Designing a minibinder for a bacterial DUF1491 family protein

A tyrosine on a helix, flanked by arginines, marked our site on a bacterial DUF1491 family protein. Beside it lay a hydrophobic patch of strands and loops. The structures and binding effects we will discuss were computed, not measured, and may be mistaken.

The target sequence: MDDRLPAHVWIEAEISKCQAKGLSVYYINKGSLTGGTLLLKINGLGNGFRILTQIRDLDGNLSWMDALGEGDLEEREIDRYISRSIERDPDIWAIEIEDKTLKNPFEENKGDEYE

The starting binder, 93 residues long: QNEELYKIFIALADLANEVKESGDEELEELLKLIFSLYRAIAKGRKVSKKTFTKILYRIFRAYNEADLEGDDEFMKIFEIMMRLLREIYKLQQ

The binder's third helix set Asn64, Asp67 and Leu68 against that tyrosine, target Tyr81, and covered the patch with Leu56, Tyr57, Phe60 and Arg61. Its fourth helix reached target Arg88 and Leu58. Each candidate carried substitutions in the best binder so far, which we call the reference.

The first candidate had isoleucine in place of Leu56, leucine in place of Phe60, histidine in place of Arg61 and phenylalanine in place of Met75. Predicted binding was greatly reduced. The original residues had touched target Ile55, Met65 and Arg88, among others, but no reliable pose emerged to show which change mattered.

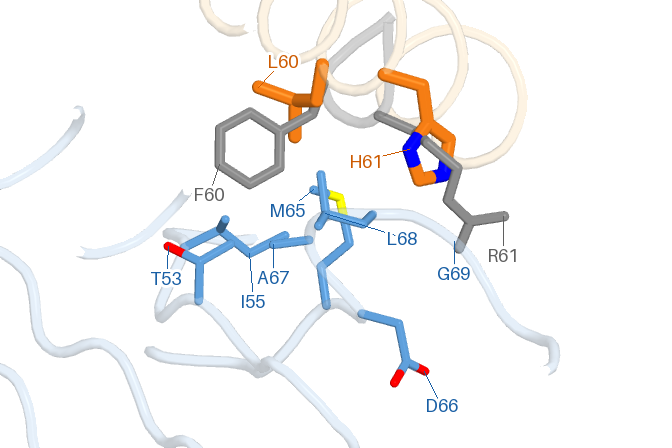
Histidine in place of Arg61 and leucine in place of Phe60 near target Ile55 and Met65, with old side chains gray, new ones orange and target residues blue. Dashes in these pictures mark polar contacts in a single prediction; only those that persist from model to model count as bonds in the text.

Glutamine in place of Lys49, with valine in place of binder Thr53, was predicted to be harmful. Lys49 had formed a salt bridge with target Asp59, which neutral glutamine cannot do. That may have contributed, though the new arrangement was uncertain.

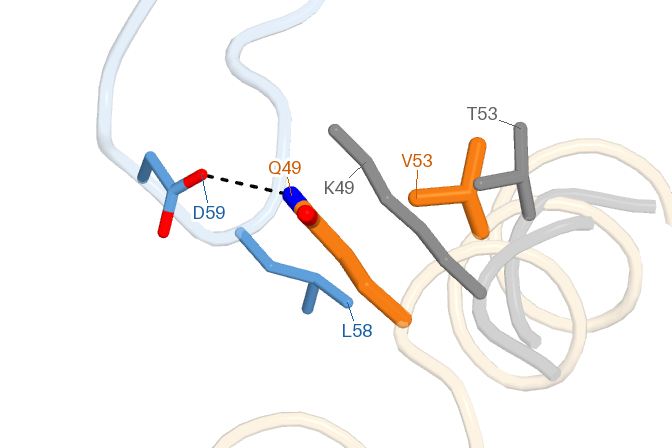
Glutamine in place of Lys49 and valine in place of Thr53, near target Leu58 and Asp59.

Valine in place of Phe60 and tryptophan in place of Leu68 were together predicted to impair binding. The binder could not be placed confidently. Valine may have covered target Ile55 and Met65 poorly, or tryptophan may have crowded target Tyr81.

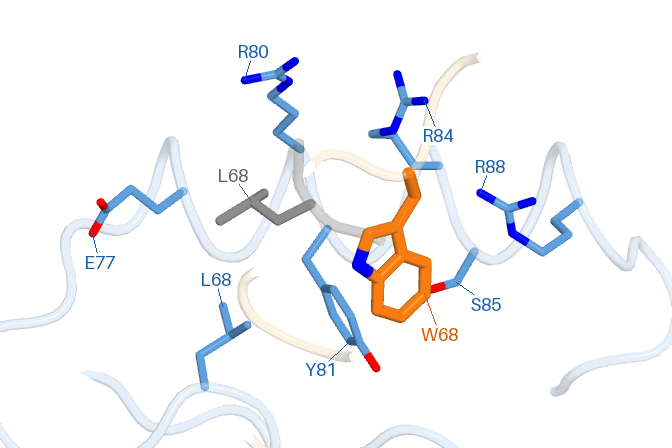
Tryptophan in place of Leu68, laid onto the earlier pose near target Arg80 and Tyr81.

Next came glutamate in place of Lys49, tryptophan in place of Tyr57, methionine in place of Arg61 and alanine in place of Leu68. They were predicted to destabilize the complex severely. Without a dependable pose, we could only suspect repulsion between glutamate and target Asp59, or too little contact between alanine and target Tyr81.

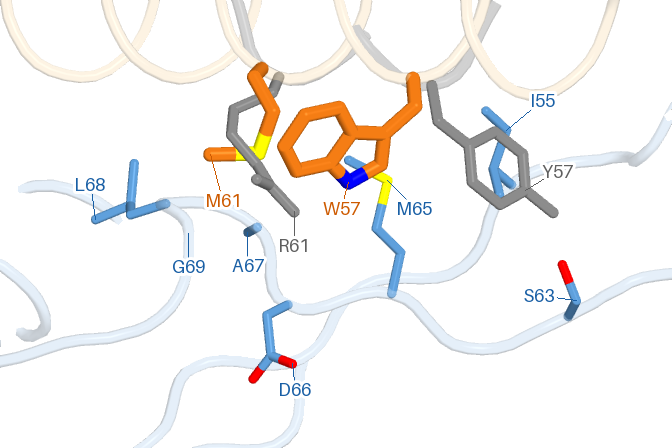
Methionine in place of Arg61 and tryptophan in place of Tyr57, laid onto the earlier pose near target Ile55, Ser63 and Met65.

With methionine in place of Phe52 and asparagine in place of Phe74, predicted binding was improved, and this became the reference. Position 52, in the third helix, only grazed target Leu58 before and after, while position 74, in the fourth, had no lasting contact. Binder Tyr89 gained a hydrogen bond to target Asp59, but the substituted residues' own contacts did not explain the improvement.

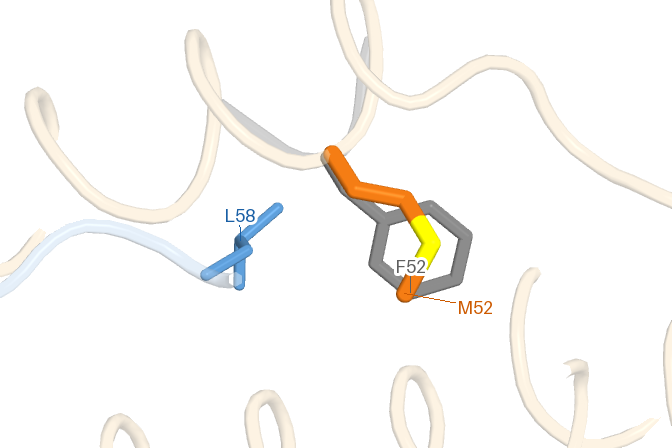
Methionine in place of Phe52, near target Leu58.

Lysine in place of Leu56, alanine in place of Asp67, phenylalanine in place of Asp72 and isoleucine in place of Met75 were predicted to be very harmful as a set. The pose was unresolved. Leu56 had rested against target Ile55 and Leu58, greasy surroundings that probably suited a charge poorly.

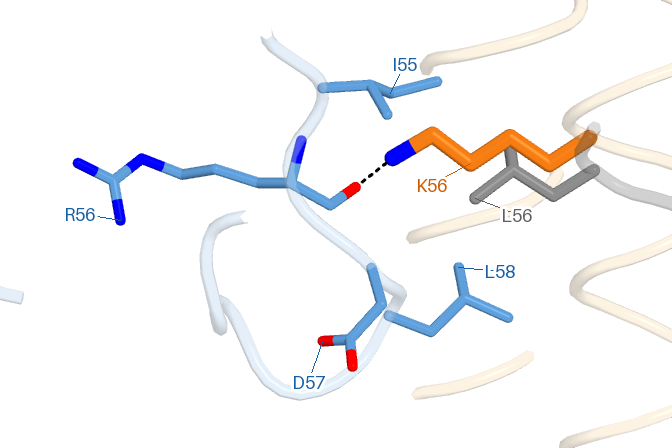
Lysine in place of Leu56, near target Ile55 and Leu58.

Another candidate combined lysine in place of Arg61, glutamine in place of both Gly70 and Asp72, and phenylalanine in place of Tyr89. Predicted binding was sharply reduced, with no trustworthy pose. Arg61 had hydrogen-bonded to the backbone of target Asp66, and phenylalanine lacked the hydroxyl that reached target Asp59. Losing glycine might also have strained the binder's loop.

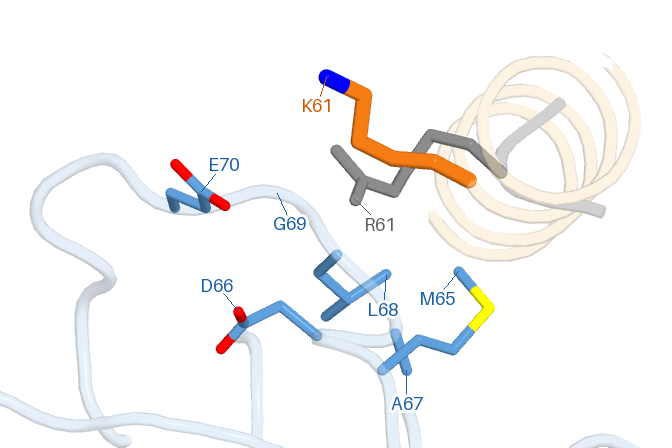
Lysine in place of Arg61, near target Met65 and Asp66.

Tyrosine in place of Lys50, with serine in place of Tyr89, was predicted to impair binding. Position 50 had little contact to lose. Serine still touched target Leu58 but made no hydrogen bond to Asp59, and binder Arg86 lost its bond to the backbone of target Asp57, suggesting that this edge had loosened.

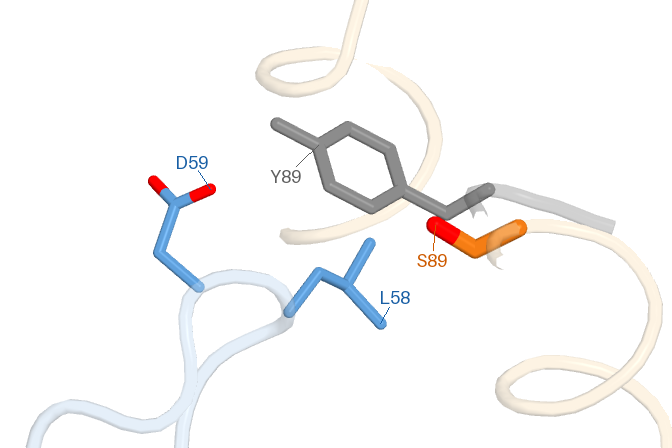
Serine in place of Tyr89, near target Leu58 and Asp59.

Methionine in place of Tyr57, leucine in place of Phe60, aspartate in place of Arg61 and alanine in place of Gly70 were predicted to destabilize the complex greatly. No clear pose resulted. Short, charged aspartate was perhaps a poor cover for target Met65 and Leu68, where arginine's long chain had lain.

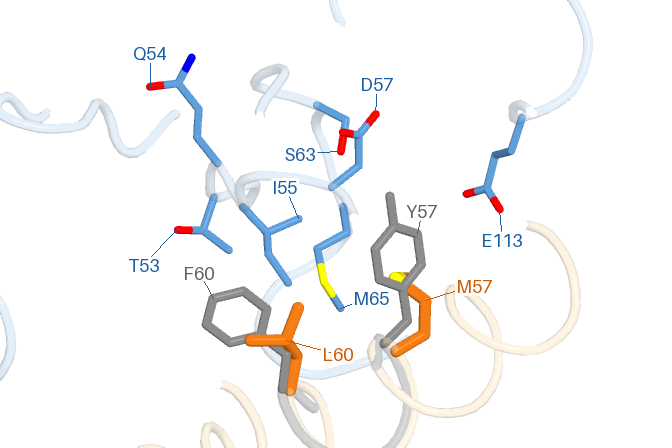
Methionine in place of Tyr57 and leucine in place of Phe60, laid onto the earlier pose near target Ile55 and Met65.

With phenylalanine in place of Arg61 and tyrosine in place of Asn64, predicted binding was much reduced and the placement doubtful. Asn64 had hydrogen-bonded to target Tyr81 and the backbone of target Ala67, a compact arrangement that a large ring probably could not reproduce.

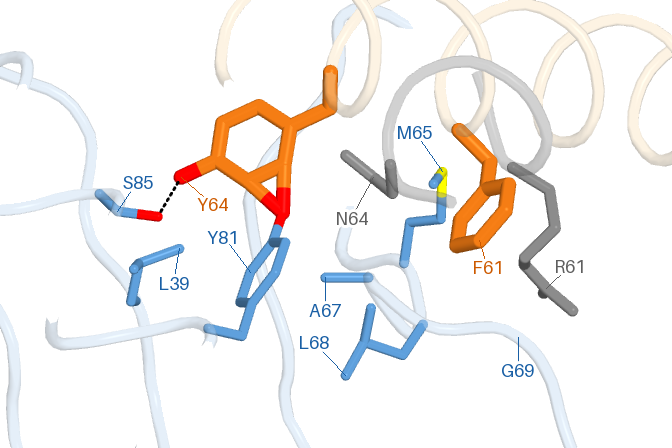
Tyrosine in place of Asn64 and phenylalanine in place of Arg61, near target Met65, Ala67 and Tyr81.

Arginine in place of Lys50 and serine in place of Asp72 were predicted to be harmless, and the reference stood. The old residues had only brushed target Glu115 and Arg84, respectively, and the new ones made no steady contact. Binder Asp67 slipped off target Tyr81 without evident cost.

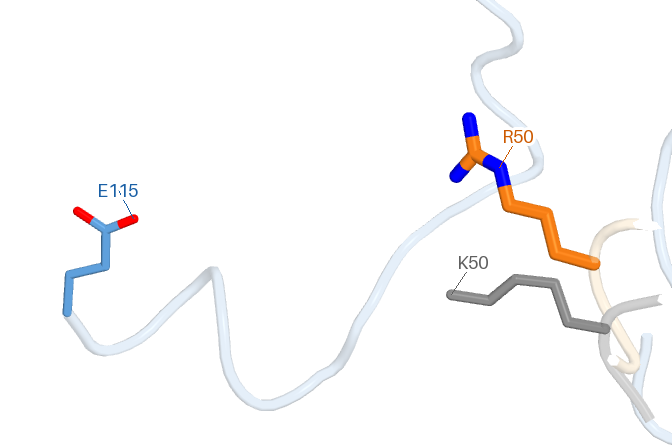
Arginine in place of Lys50, near target Glu115.

Lysine in place of Arg86, with glutamine in place of Tyr89, was predicted to impair binding severely. Arg86 had hydrogen-bonded to the target backbone at Arg56 and Asp57, while Tyr89 had engaged target Leu58 and Asp59. The model gave no firm pose, and the two effects could not be separated.

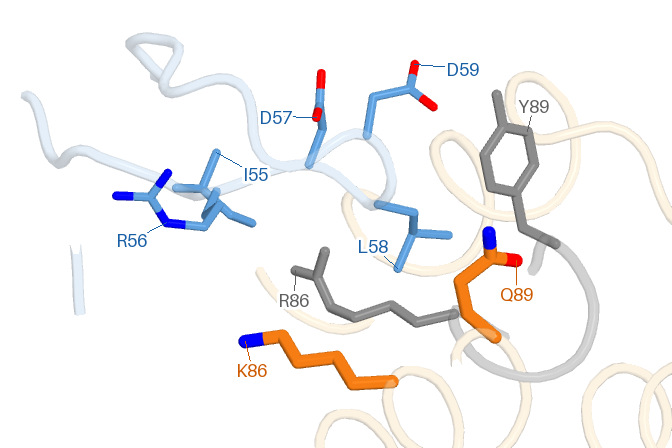
Lysine in place of Arg86 and glutamine in place of Tyr89, near target Arg56 through Asp59.

Aspartate in place of Phe60 and alanine in place of Asn64 were predicted to be very harmful. Although the geometry was uncertain, chemistry suggested two costs: a charge against hydrophobic target Ile55 and Met65, and the loss of asparagine's hydrogen bonds.

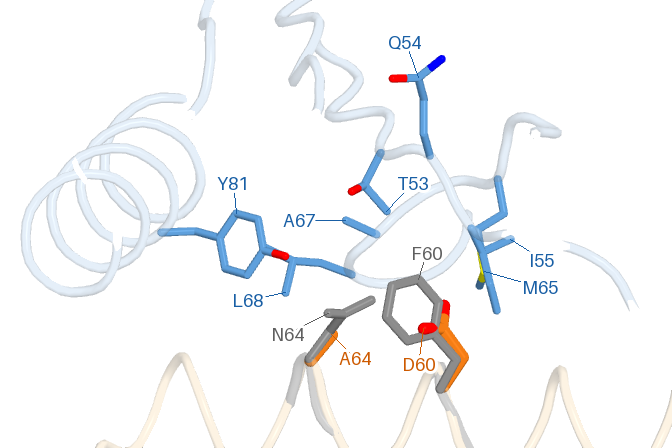
Alanine in place of Asn64 and aspartate in place of Phe60, laid onto the earlier pose near target Ile55, Ala67 and Tyr81.

Tyrosine in place of Arg61 and isoleucine in place of Asp67 were predicted to stabilize the complex, and both entered the reference. Tyrosine kept contact with target Met65, Leu68 and Gly69, though the hydrogen bond to Asp66 went. Isoleucine gave up salt bridges to target Arg84 and Arg88 and nestled against Tyr81, Arg84 and Ser85. The backbones of binder Leu68 and Glu69 gained hydrogen bonds to target Arg84. This fit apparently outweighed the lost charge pairs.

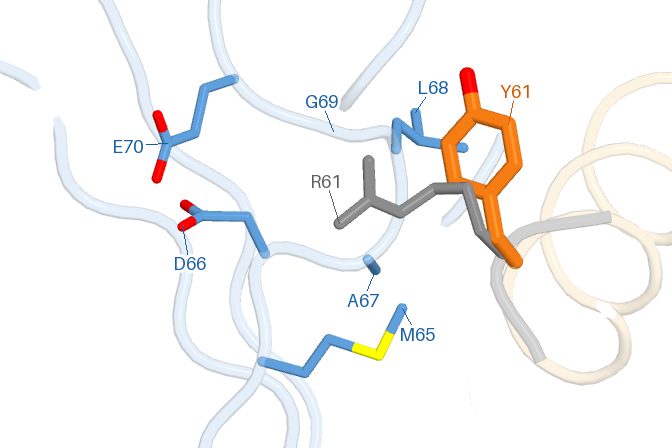
Tyrosine in place of Arg61, near target Met65, Leu68 and Gly69.

Then came methionine in place of Tyr57, tyrosine in place of Phe60, alanine in place of Met75 and aspartate in place of Lys76. The set was predicted to be helpful and became the reference. Methionine traded a hydrogen bond to target Ser63 for contact with Met65. Tyrosine still covered target Ile55 and Met65 and added a hydrogen bond to the Arg56 backbone. Alanine largely withdrew from target Arg88, which gained a salt bridge to the new aspartate and a bond to binder Asp72's backbone. These gains seemingly offset binder Tyr61 leaving target Leu68 and binder Glu69 losing its bond to target Arg84.

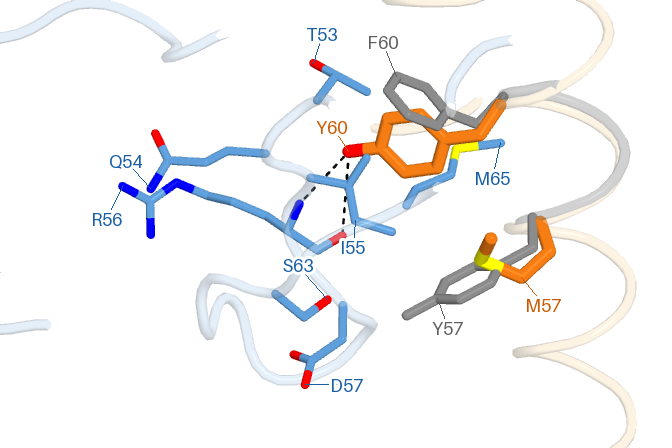
Tyrosine in place of Phe60 and methionine in place of Tyr57, near target Ile55, Arg56 and Met65.

With phenylalanine in place of Leu56, histidine in place of Tyr60, leucine in place of Tyr61 and isoleucine in place of Leu68, predicted binding was reduced. Isoleucine preserved its predecessor's contacts, but the shorter histidine missed the backbone of target Arg56, phenylalanine lost target Asp57, and binder Asp72 lost its bond to target Arg88. Any of these may have contributed.

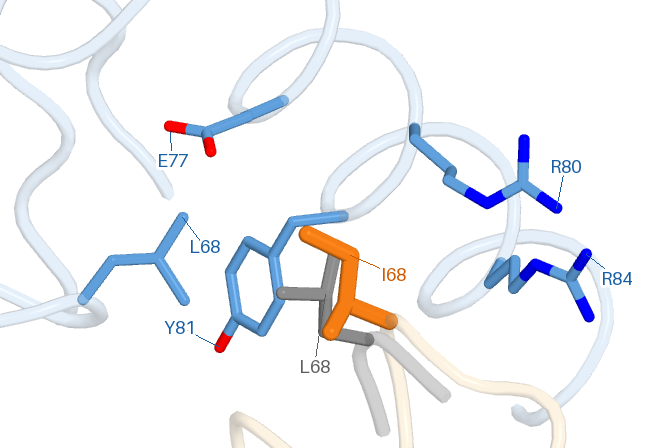
Isoleucine in place of Leu68, near target Glu77, Arg80, Tyr81 and Arg84.

Lysine in place of Glu25, with valine in place of Arg86, left predicted binding unchanged, and the reference stayed. Position 25, in the second helix, lay outside the interface. Valine merely skimmed target Leu58 and abandoned the backbone bonds to target Arg56 and Asp57, so those appeared dispensable here.

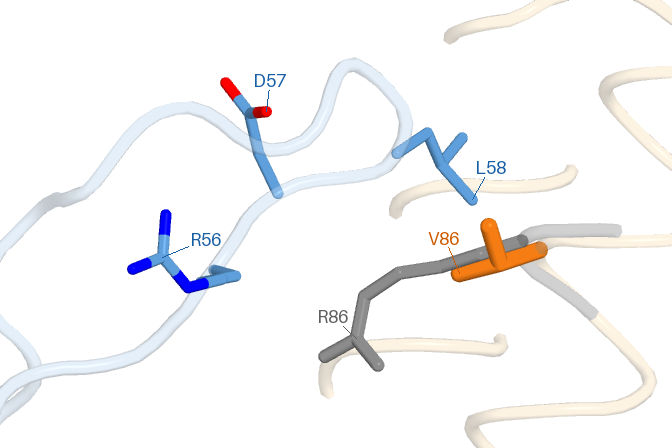
Valine in place of Arg86, near target Arg56, Asp57 and Leu58.

Lysine in place of Met57, tyrosine in place of both Asn64 and Leu68, and leucine in place of Gly70 were predicted to destabilize the complex greatly. Lysine lost target Ile55, binder Tyr64 lacked asparagine's hydrogen bonds, and binder Tyr68 lost target Tyr81 and Arg84. New contacts, from Tyr64 to target Thr53 and Met65 and from Leu70 to target Arg84, apparently could not compensate.

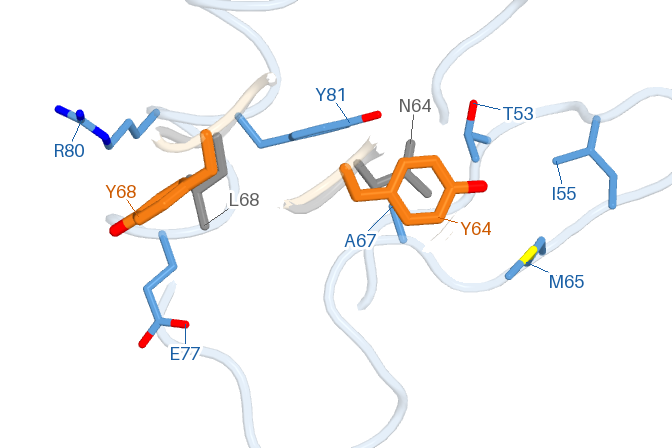
Tyrosine in place of both Asn64 and Leu68, near target Ala67, Arg80 and Tyr81.

The best design thus carried Met52, Met57, Tyr60, Tyr61, Ile67, Asn74, Ala75 and Asp76. Its interface was modelled with confidence, and predicted binding was greatly improved over the start.

Its sequence: QNEELYKIFIALADLANEVKESGDEELEELLKLIFSLYRAIAKGRKVSKKTMTKILMRIYYAYNEAILEGDDENADIFEIMMRLLREIYKLQQ

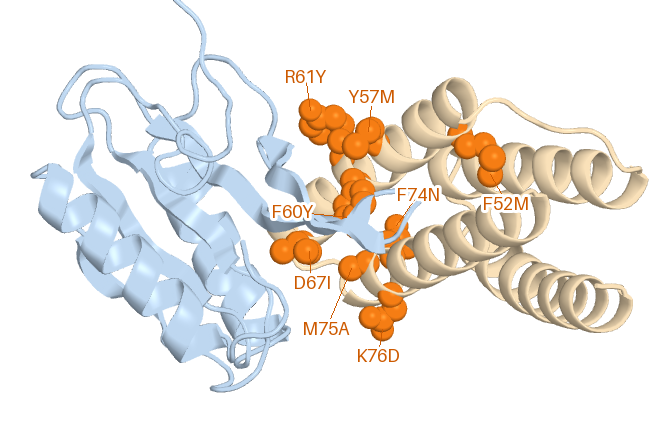
The whole final complex, with the target pale blue, the binder pale orange and side chains that differ from the start as orange spheres.

So what did this target want? Because substitutions always came in groups, our lessons about single positions are inferences. Over target Ile55, Leu58 and Met65, the predictions favored an uncharged binder face: leucine at 56, methionine at 57, and tyrosines at 60 and 61, the former reaching the target backbone. Around target Tyr81, they favored a small hydrogen-bonding asparagine at binder position 64, with aliphatic isoleucine at 67 and leucine at 68.

At the rim, the favored design paired binder Glu69 with target Arg80, binder Asp72, Asp76 and Glu79 with target Arg88, and binder Lys49 with target Asp59, while keeping binder Tyr89 against target Leu58. Binder positions 50, 72 and 86 tolerated some change. The predictions argued against charges at 56, 57 or 60, smaller side chains at 60 or 89, bulky rings at 68, and giving up Asn64.